The target is a bacterial acyl carrier protein, a member of the family of small proteins that ferry acyl chains between enzymes. The site is a largely acidic surface of helices and adjoining loops, and the binder is a nanobody.

Target sequence: MTTLSRDQVREMMGEVLAAQGKELPANDDAQLSEIGFRSLDFSELALRVEDELDTELNFDAPGLRSIETVGDVLTFIDQLQQAS

Starting nanobody: QVQLVESGGGPVEAGGSLRLSCAASGRTYSYIALAWFRQAPGKEREFLSVLKRILGTTSIADSVKGRFTMSRDPAKITVYLQMNGLKPEDTAVYYCAALRPGRGREPGSTEDYDDWGQGTQVTVSS

Every structure and binding effect described here is computed, not measured. Residues are numbered sequentially along each chain, without an antibody scheme, and belong to the binder unless marked as the target's.

At the start, CDR1 lies against target E15, A18, A19, R48 and D51. CDR2 forms salt bridges and hydrogen-bonds through its backbone to target E52, while CDR3 reaches target E44, L47, R48 and E50. Each variant is built from the best design so far, the incumbent, and compared with it.

The first variant makes two CDR2 swaps, K52N and R53K. K52 forms salt bridges with target D51 and D54, and R53 with target E15. The swaps are predicted to render the binder less potent. No reliable pose emerges, though losing a positive charge beside two carboxylates is a plausible cause.

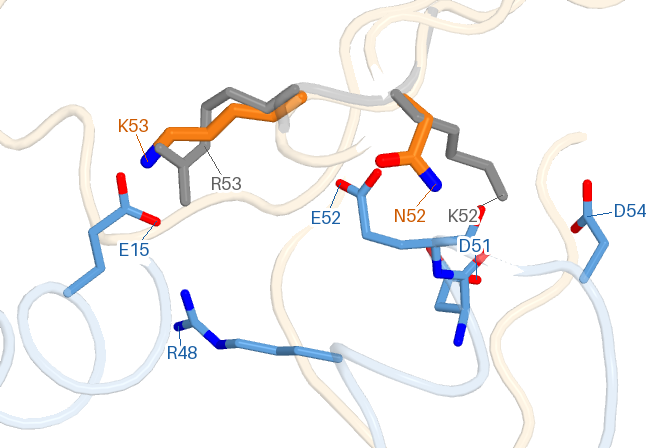
K52N and R53K laid onto the earlier pose near target E15, D51 and D54, with old side chains gray, new ones orange and target residues blue. Only one of the repeated predictions is pictured each time, with dashes for its possible hydrogen bonds; the text counts only contacts that most of the models share.

Next come I32Y and S109L. I32, in CDR1, rests against target R48 and D51, whereas S109, in CDR3, has no lasting contact. This variant is modelled as the weaker binder. Its placement is uncertain, but tyrosine may be too bulky here.

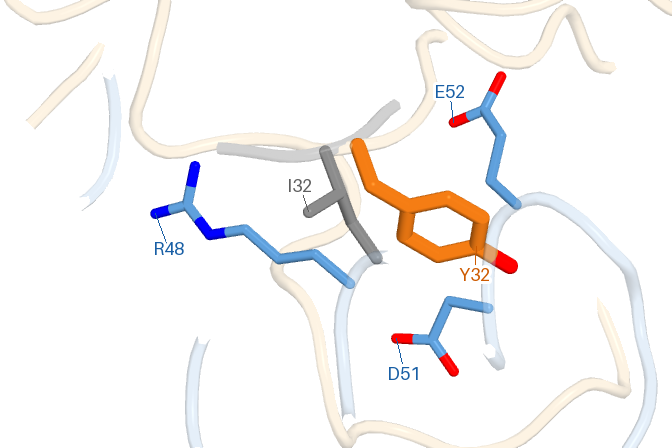
I32Y beside target R48, D51 and E52.

I32T replaces the same isoleucine, while A33G trims a neighbour with no steady contact. The predicted effect is a large improvement, and this variant becomes the incumbent. T32 keeps both contacts and adds a hydrogen bond to target D51, as do the backbones of G102 and G104, although a few packing contacts elsewhere lapse. Smaller CDR1 residues may let CDR3 close around the carboxylate, but neither swap can be credited alone.

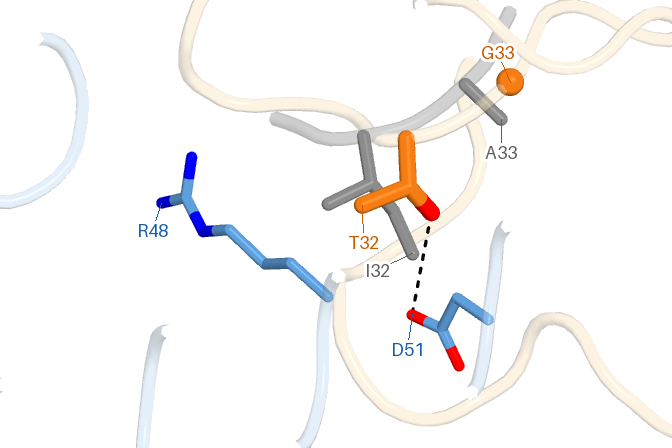
I32T and A33G with target R48 and D51.

In CDR3, P101I changes a residue lying against target R48, and D114G changes one outside the interface. In the calculation, the variant outperforms the incumbent and replaces it. I101 still meets target R48, while T32 no longer does. These contacts do not explain the gain; a freer backbone or less negative charge could contribute.

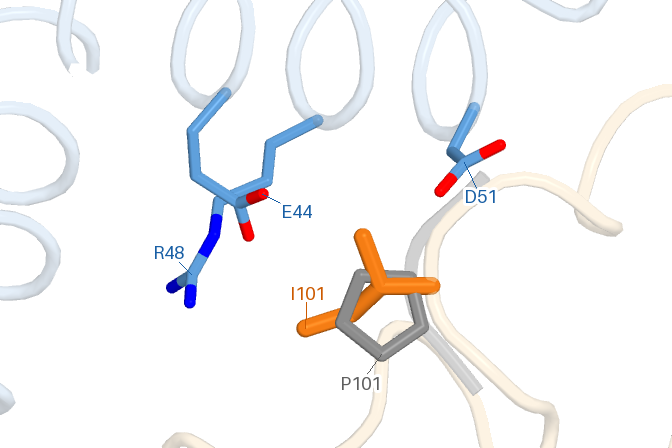
P101I with target E44, R48 and D51.

I101G removes that side chain from target R48, and G102R enlarges a glycine whose backbone bonds to target D51. Predicted engagement wanes sharply. R102 keeps the bond, but G101 only grazes target D51, and T32 and R105 lose their packing against target D51 and D54, respectively. Both lost bulk at 101 and crowding at 102 may matter.

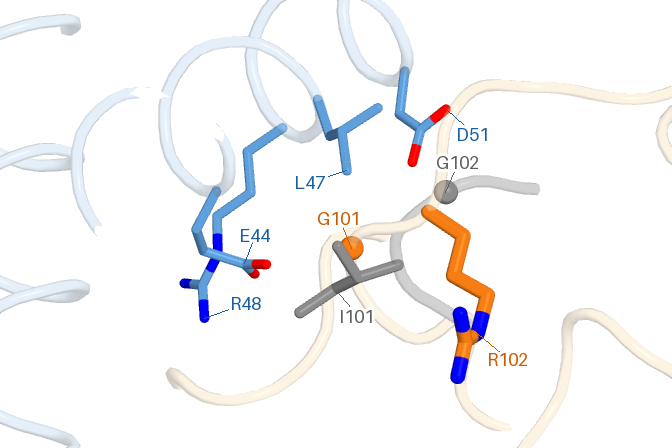
I101G and G102R among target E44, L47, R48 and D51.

Y29D replaces a CDR1 ring resting on target E15, while G102I alters the glycine bonded to target D51. Computed affinity turns out far lower. Both new residues scarcely reach those partners, and G104 loses its bond to target D51. Charge repulsion at 29 and a distorted CDR3 turn are both plausible.

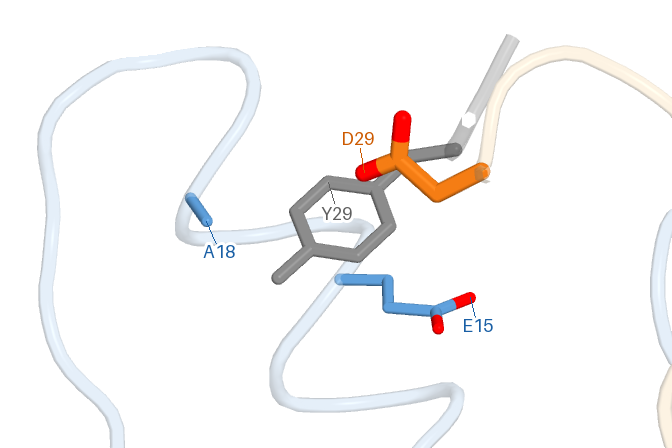
Y29D beside target E15 and A18.

L55N accompanies G102K, another swap at that glycine. L55, in CDR2, nestles against target T2, L4 and E52. The pair is expected to make the binder far less potent. No dependable pose is found, but a polar amide probably suits target L4 less well than leucine does.

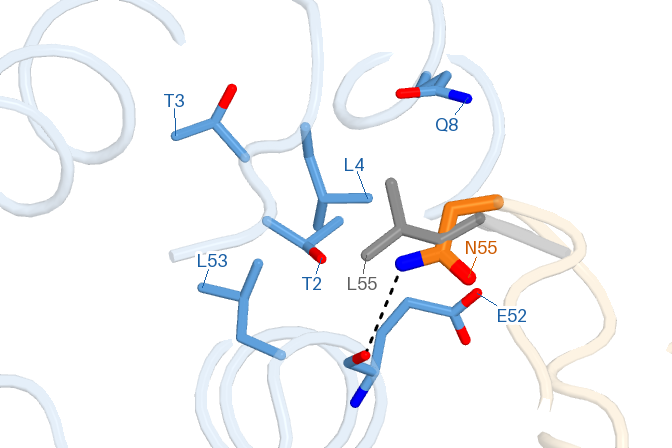
L55N near target T2, L4 and E52.

P107A and T110A alter two CDR3 residues without steady target contacts. The variant is modelled as neither stronger nor weaker, so the incumbent stays. Neither alanine engages the target, and a salt bridge from R105 to target E50 disappears at little apparent cost.

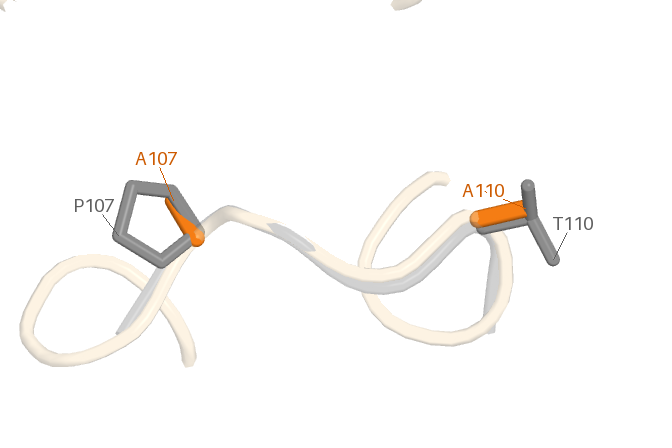
P107A and T110A, with no target residue close enough to draw.

L55D and R103E replace the leucine against target L4 and an arginine whose backbone bonds to target D51. Their computed effect is to reduce binding greatly. The variant cannot be placed reliably; the acidic site may repel two added carboxylates.

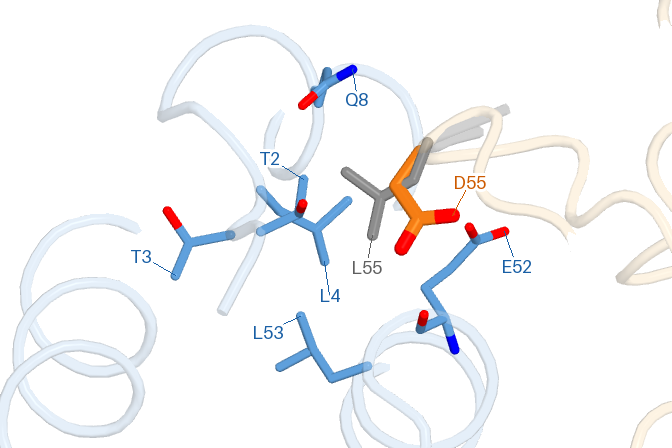
L55D laid onto the earlier pose near target T2, L4 and E52.

T32Y and G102P change two residues that both meet target D51. The variant is predicted to underperform the incumbent by a wide margin. Y32 instead contacts target R48 and hydrogen-bonds to target E44, while P102 lies against target L47 and D51. Proline has no backbone NH to donate, and I101 loses target R48, so the new contacts probably cannot repay what is lost.

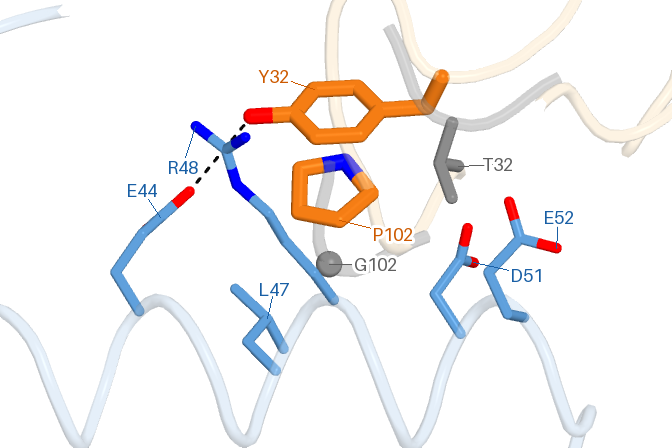
T32Y and G102P among target E44, L47, R48 and D51.

T32A shortens the side chain against target D51, and G104S changes another glycine bonded to that aspartate. Modelled engagement persists essentially unchanged, and neither swap is kept. A32 preserves the packing, and S104 hydrogen-bonds to target D51 and D54, while R105 loses its bridge to target E50. Small residues appear tolerated at both positions.

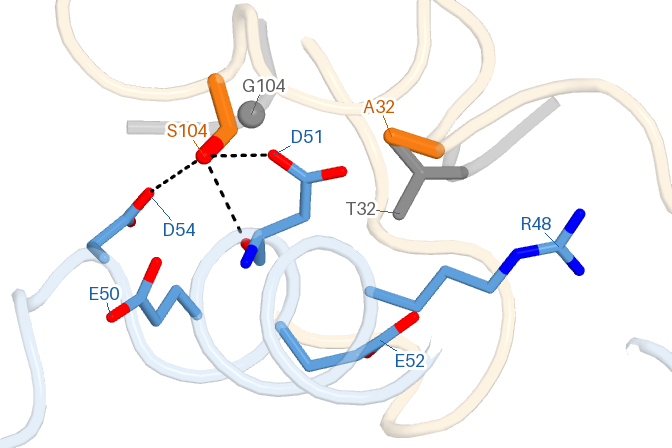
T32A and G104S near target E50, D51 and D54.

G102Y puts a ring on the glycine at target D51, and R105H replaces an arginine that bridges target E50 and E56 and lies along target D54 and T55. Predicted affinity proves far lower. Y102 retains its backbone bond, but R103 and G104 lose theirs, and H105 makes no steady contact. Histidine, shorter and mostly neutral, seems a poor substitute, and the ring may also disturb the turn.

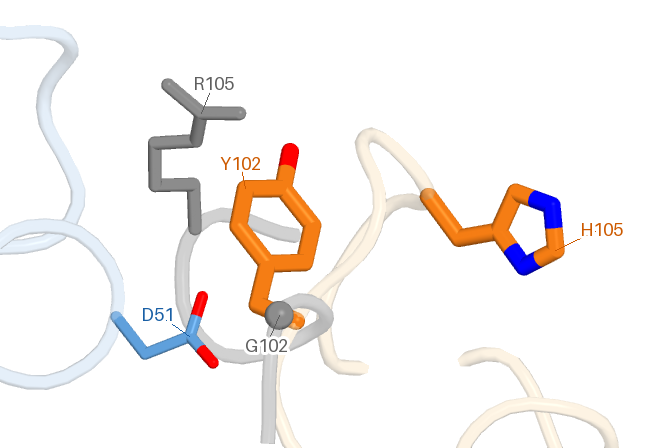
G102Y and R105H near target D51, with the old binder laid onto the new pose.

Y29G strips the ring from target E15, and G102D places an acid at the position bonded to target D51. Together they are predicted to leave the binder much less potent. The pose shifts: D102 meets target L40, G29 just brushes target D51, and K52 loses its bridge to target D54. Repulsion between the aspartates may contribute.

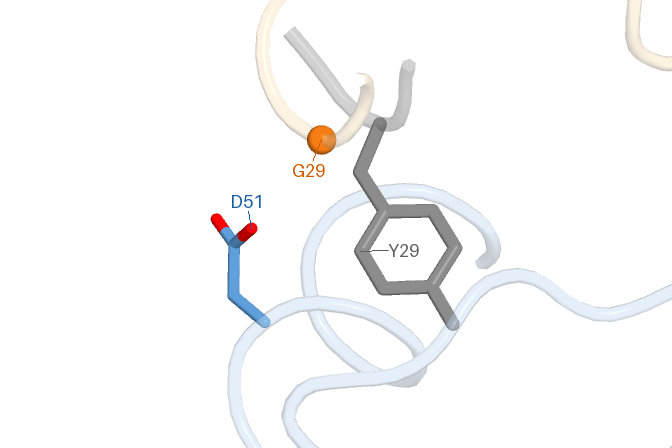
Y29G and target D51, with the old binder laid onto the new pose.

G102L and R105T again alter the glycine at target D51 and the arginine bridging target E50 and E56. This is by far the weaker binder in the model. In a shifted pose, L102 hardly reaches target D51 and T105 has no lasting contact, suggesting that CDR3 has lost two anchors.

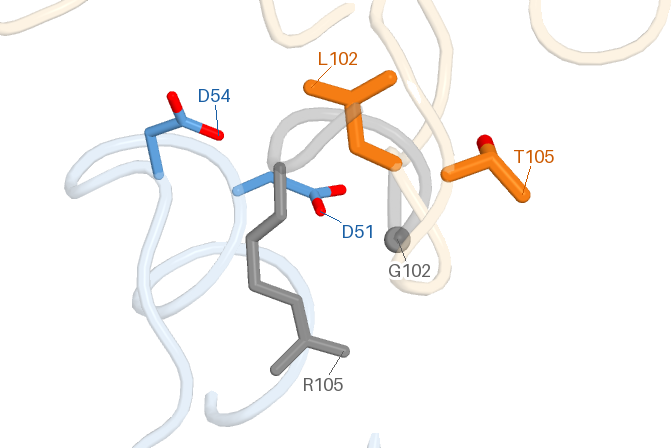
G102L and R105T near target D51 and D54, with the old binder laid onto the new pose.

R53Q neutralises an arginine that pairs with target E15 but sits near the like charge of target R48, while L55M lengthens the residue against target T2, L4 and E52. The swaps do essentially nothing to predicted binding and are not retained. Q53 bonds through its backbone to target E52, and M55 additionally reaches target T3 and L53. Relieved repulsion and wider packing may offset the lost salt bridge.

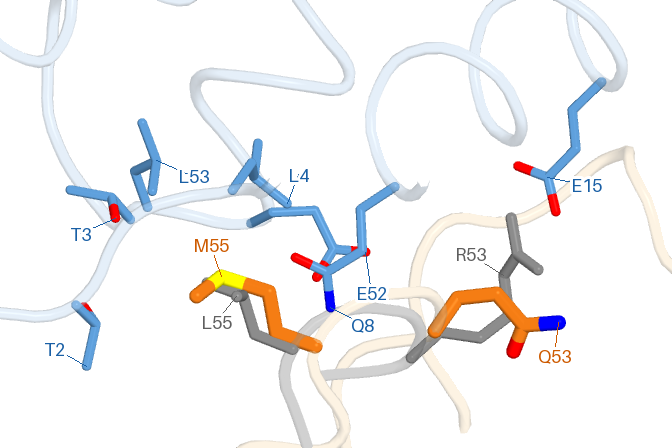
R53Q and L55M with target T3, L4, E15, E52 and L53.

Y29W enlarges the ring on target E15, and G102T adds a branched side chain at target D51. By computation, the variant falls far short of the incumbent. Yet W29 gains contacts with target A19 and R48, and T102 adds a hydrogen bond to target D51. R105 loses its bridge to target E50 and its contact with target T55, but that bridge has been lost harmlessly before, so the contacts explain little.

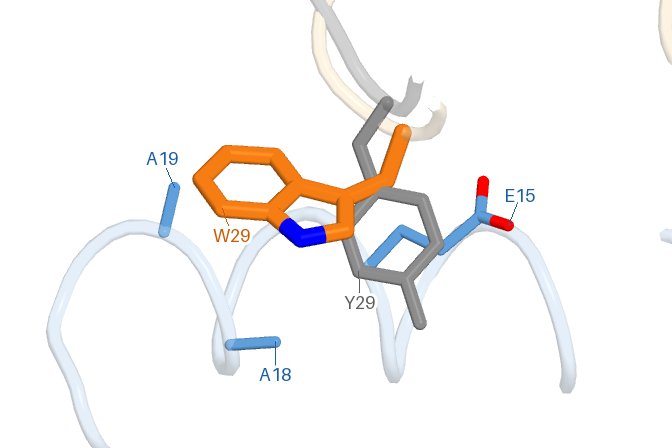
Y29W beside target E15, A18 and A19.

G102E and R105I replace the glycine bonded to target D51 and the arginine paired with target E50 and E56. Predicted engagement drops steeply. No trustworthy pose results, though adding an acid while removing a base is probably unfavourable on this surface.

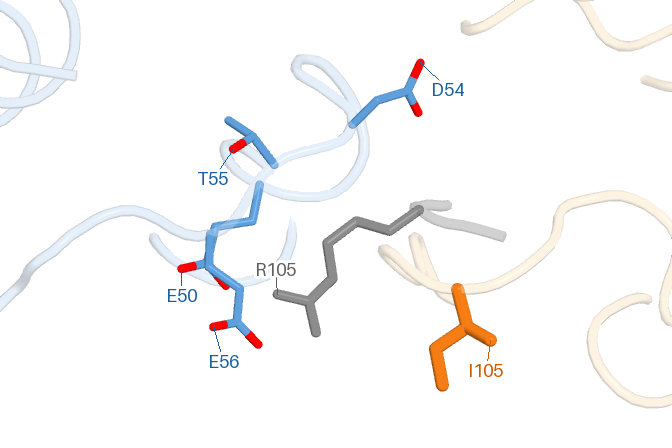
R105I laid onto the earlier pose near target E50, D54, T55 and E56.

Y29F removes the hydroxyl from the ring on target E15, and R105K changes the base serving target E50 and E56. Computed affinity turns out about the same, and the incumbent stands. F29 keeps the packing and K105 both salt bridges, suggesting that ring and charge are the useful features.

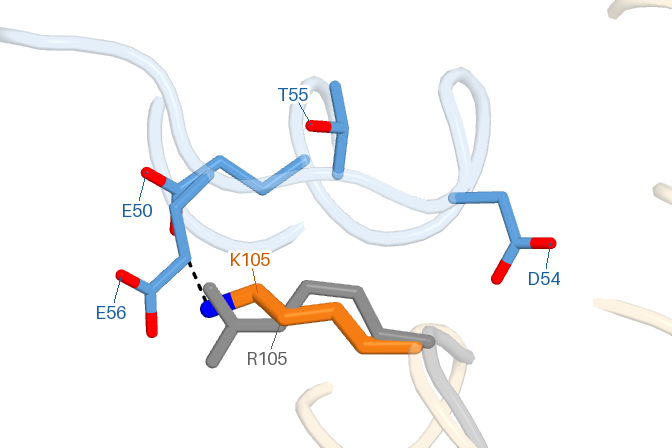
R105K with target E50, D54, T55 and E56.

R53N replaces the arginine paired with target E15, and G102W the glycine bonded to target D51. These swaps are expected to render the binder far less potent. N53 only skims target E52. W102 leans on target D51 without the backbone bond, and R103 loses its own, as if the turn could not accommodate the ring.

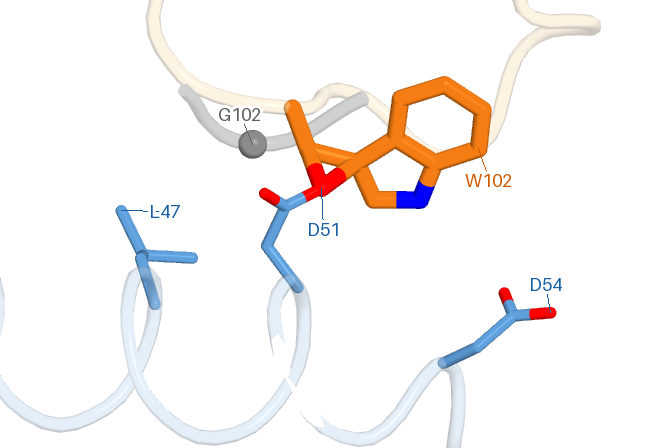
G102W near target L47, D51 and D54.

The best design overall carries I32T, A33G, P101I and D114G. It is predicted to bind far better than the start, with moderate confidence in its modelled interface.

Final nanobody: QVQLVESGGGPVEAGGSLRLSCAASGRTYSYTGLAWFRQAPGKEREFLSVLKRILGTTSIADSVKGRFTMSRDPAKITVYLQMNGLKPEDTAVYYCAALRIGRGREPGSTEDYGDWGQGTQVTVSS

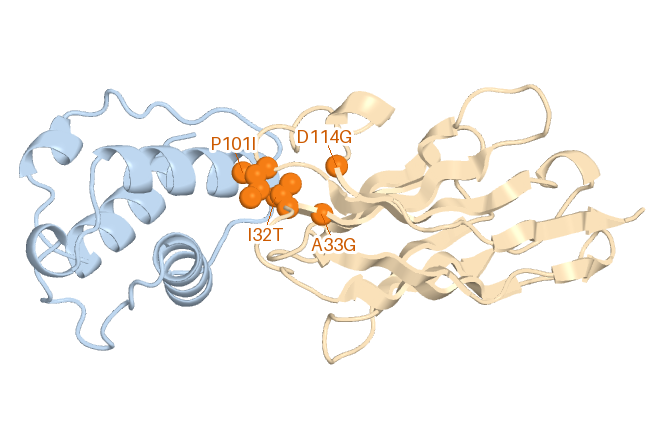
The final complex, with the target pale blue, the binder pale orange and side chains that differ from the start as orange spheres.

The predictions favor a binder that surrounds target D51 with the backbone of residues 102 to 104, supported by a small side chain, threonine or alanine, at 32. Glycine appears to suit 102: every variant replacing it fares far worse, although each also carries a second swap. Glycines at 33 and 114 and isoleucine at 101, against target R48, belong to favorable pairs whose separate effects are unknown.

Around this centre, the models prefer a long, positive side chain at 105 for target E50 and E56, lysine at 52 for target D54, and tyrosine or phenylalanine at 29 against target E15. Hydrophobic residues at 54 and 55 cover target L4 while their backbones bond to target E52, and the charge at 53 seems more negotiable. The predictions argue against tyrosine at 32, any side chain at 102, short polar residues at 55, loss of the charge at 105, and new acids facing this already acidic site.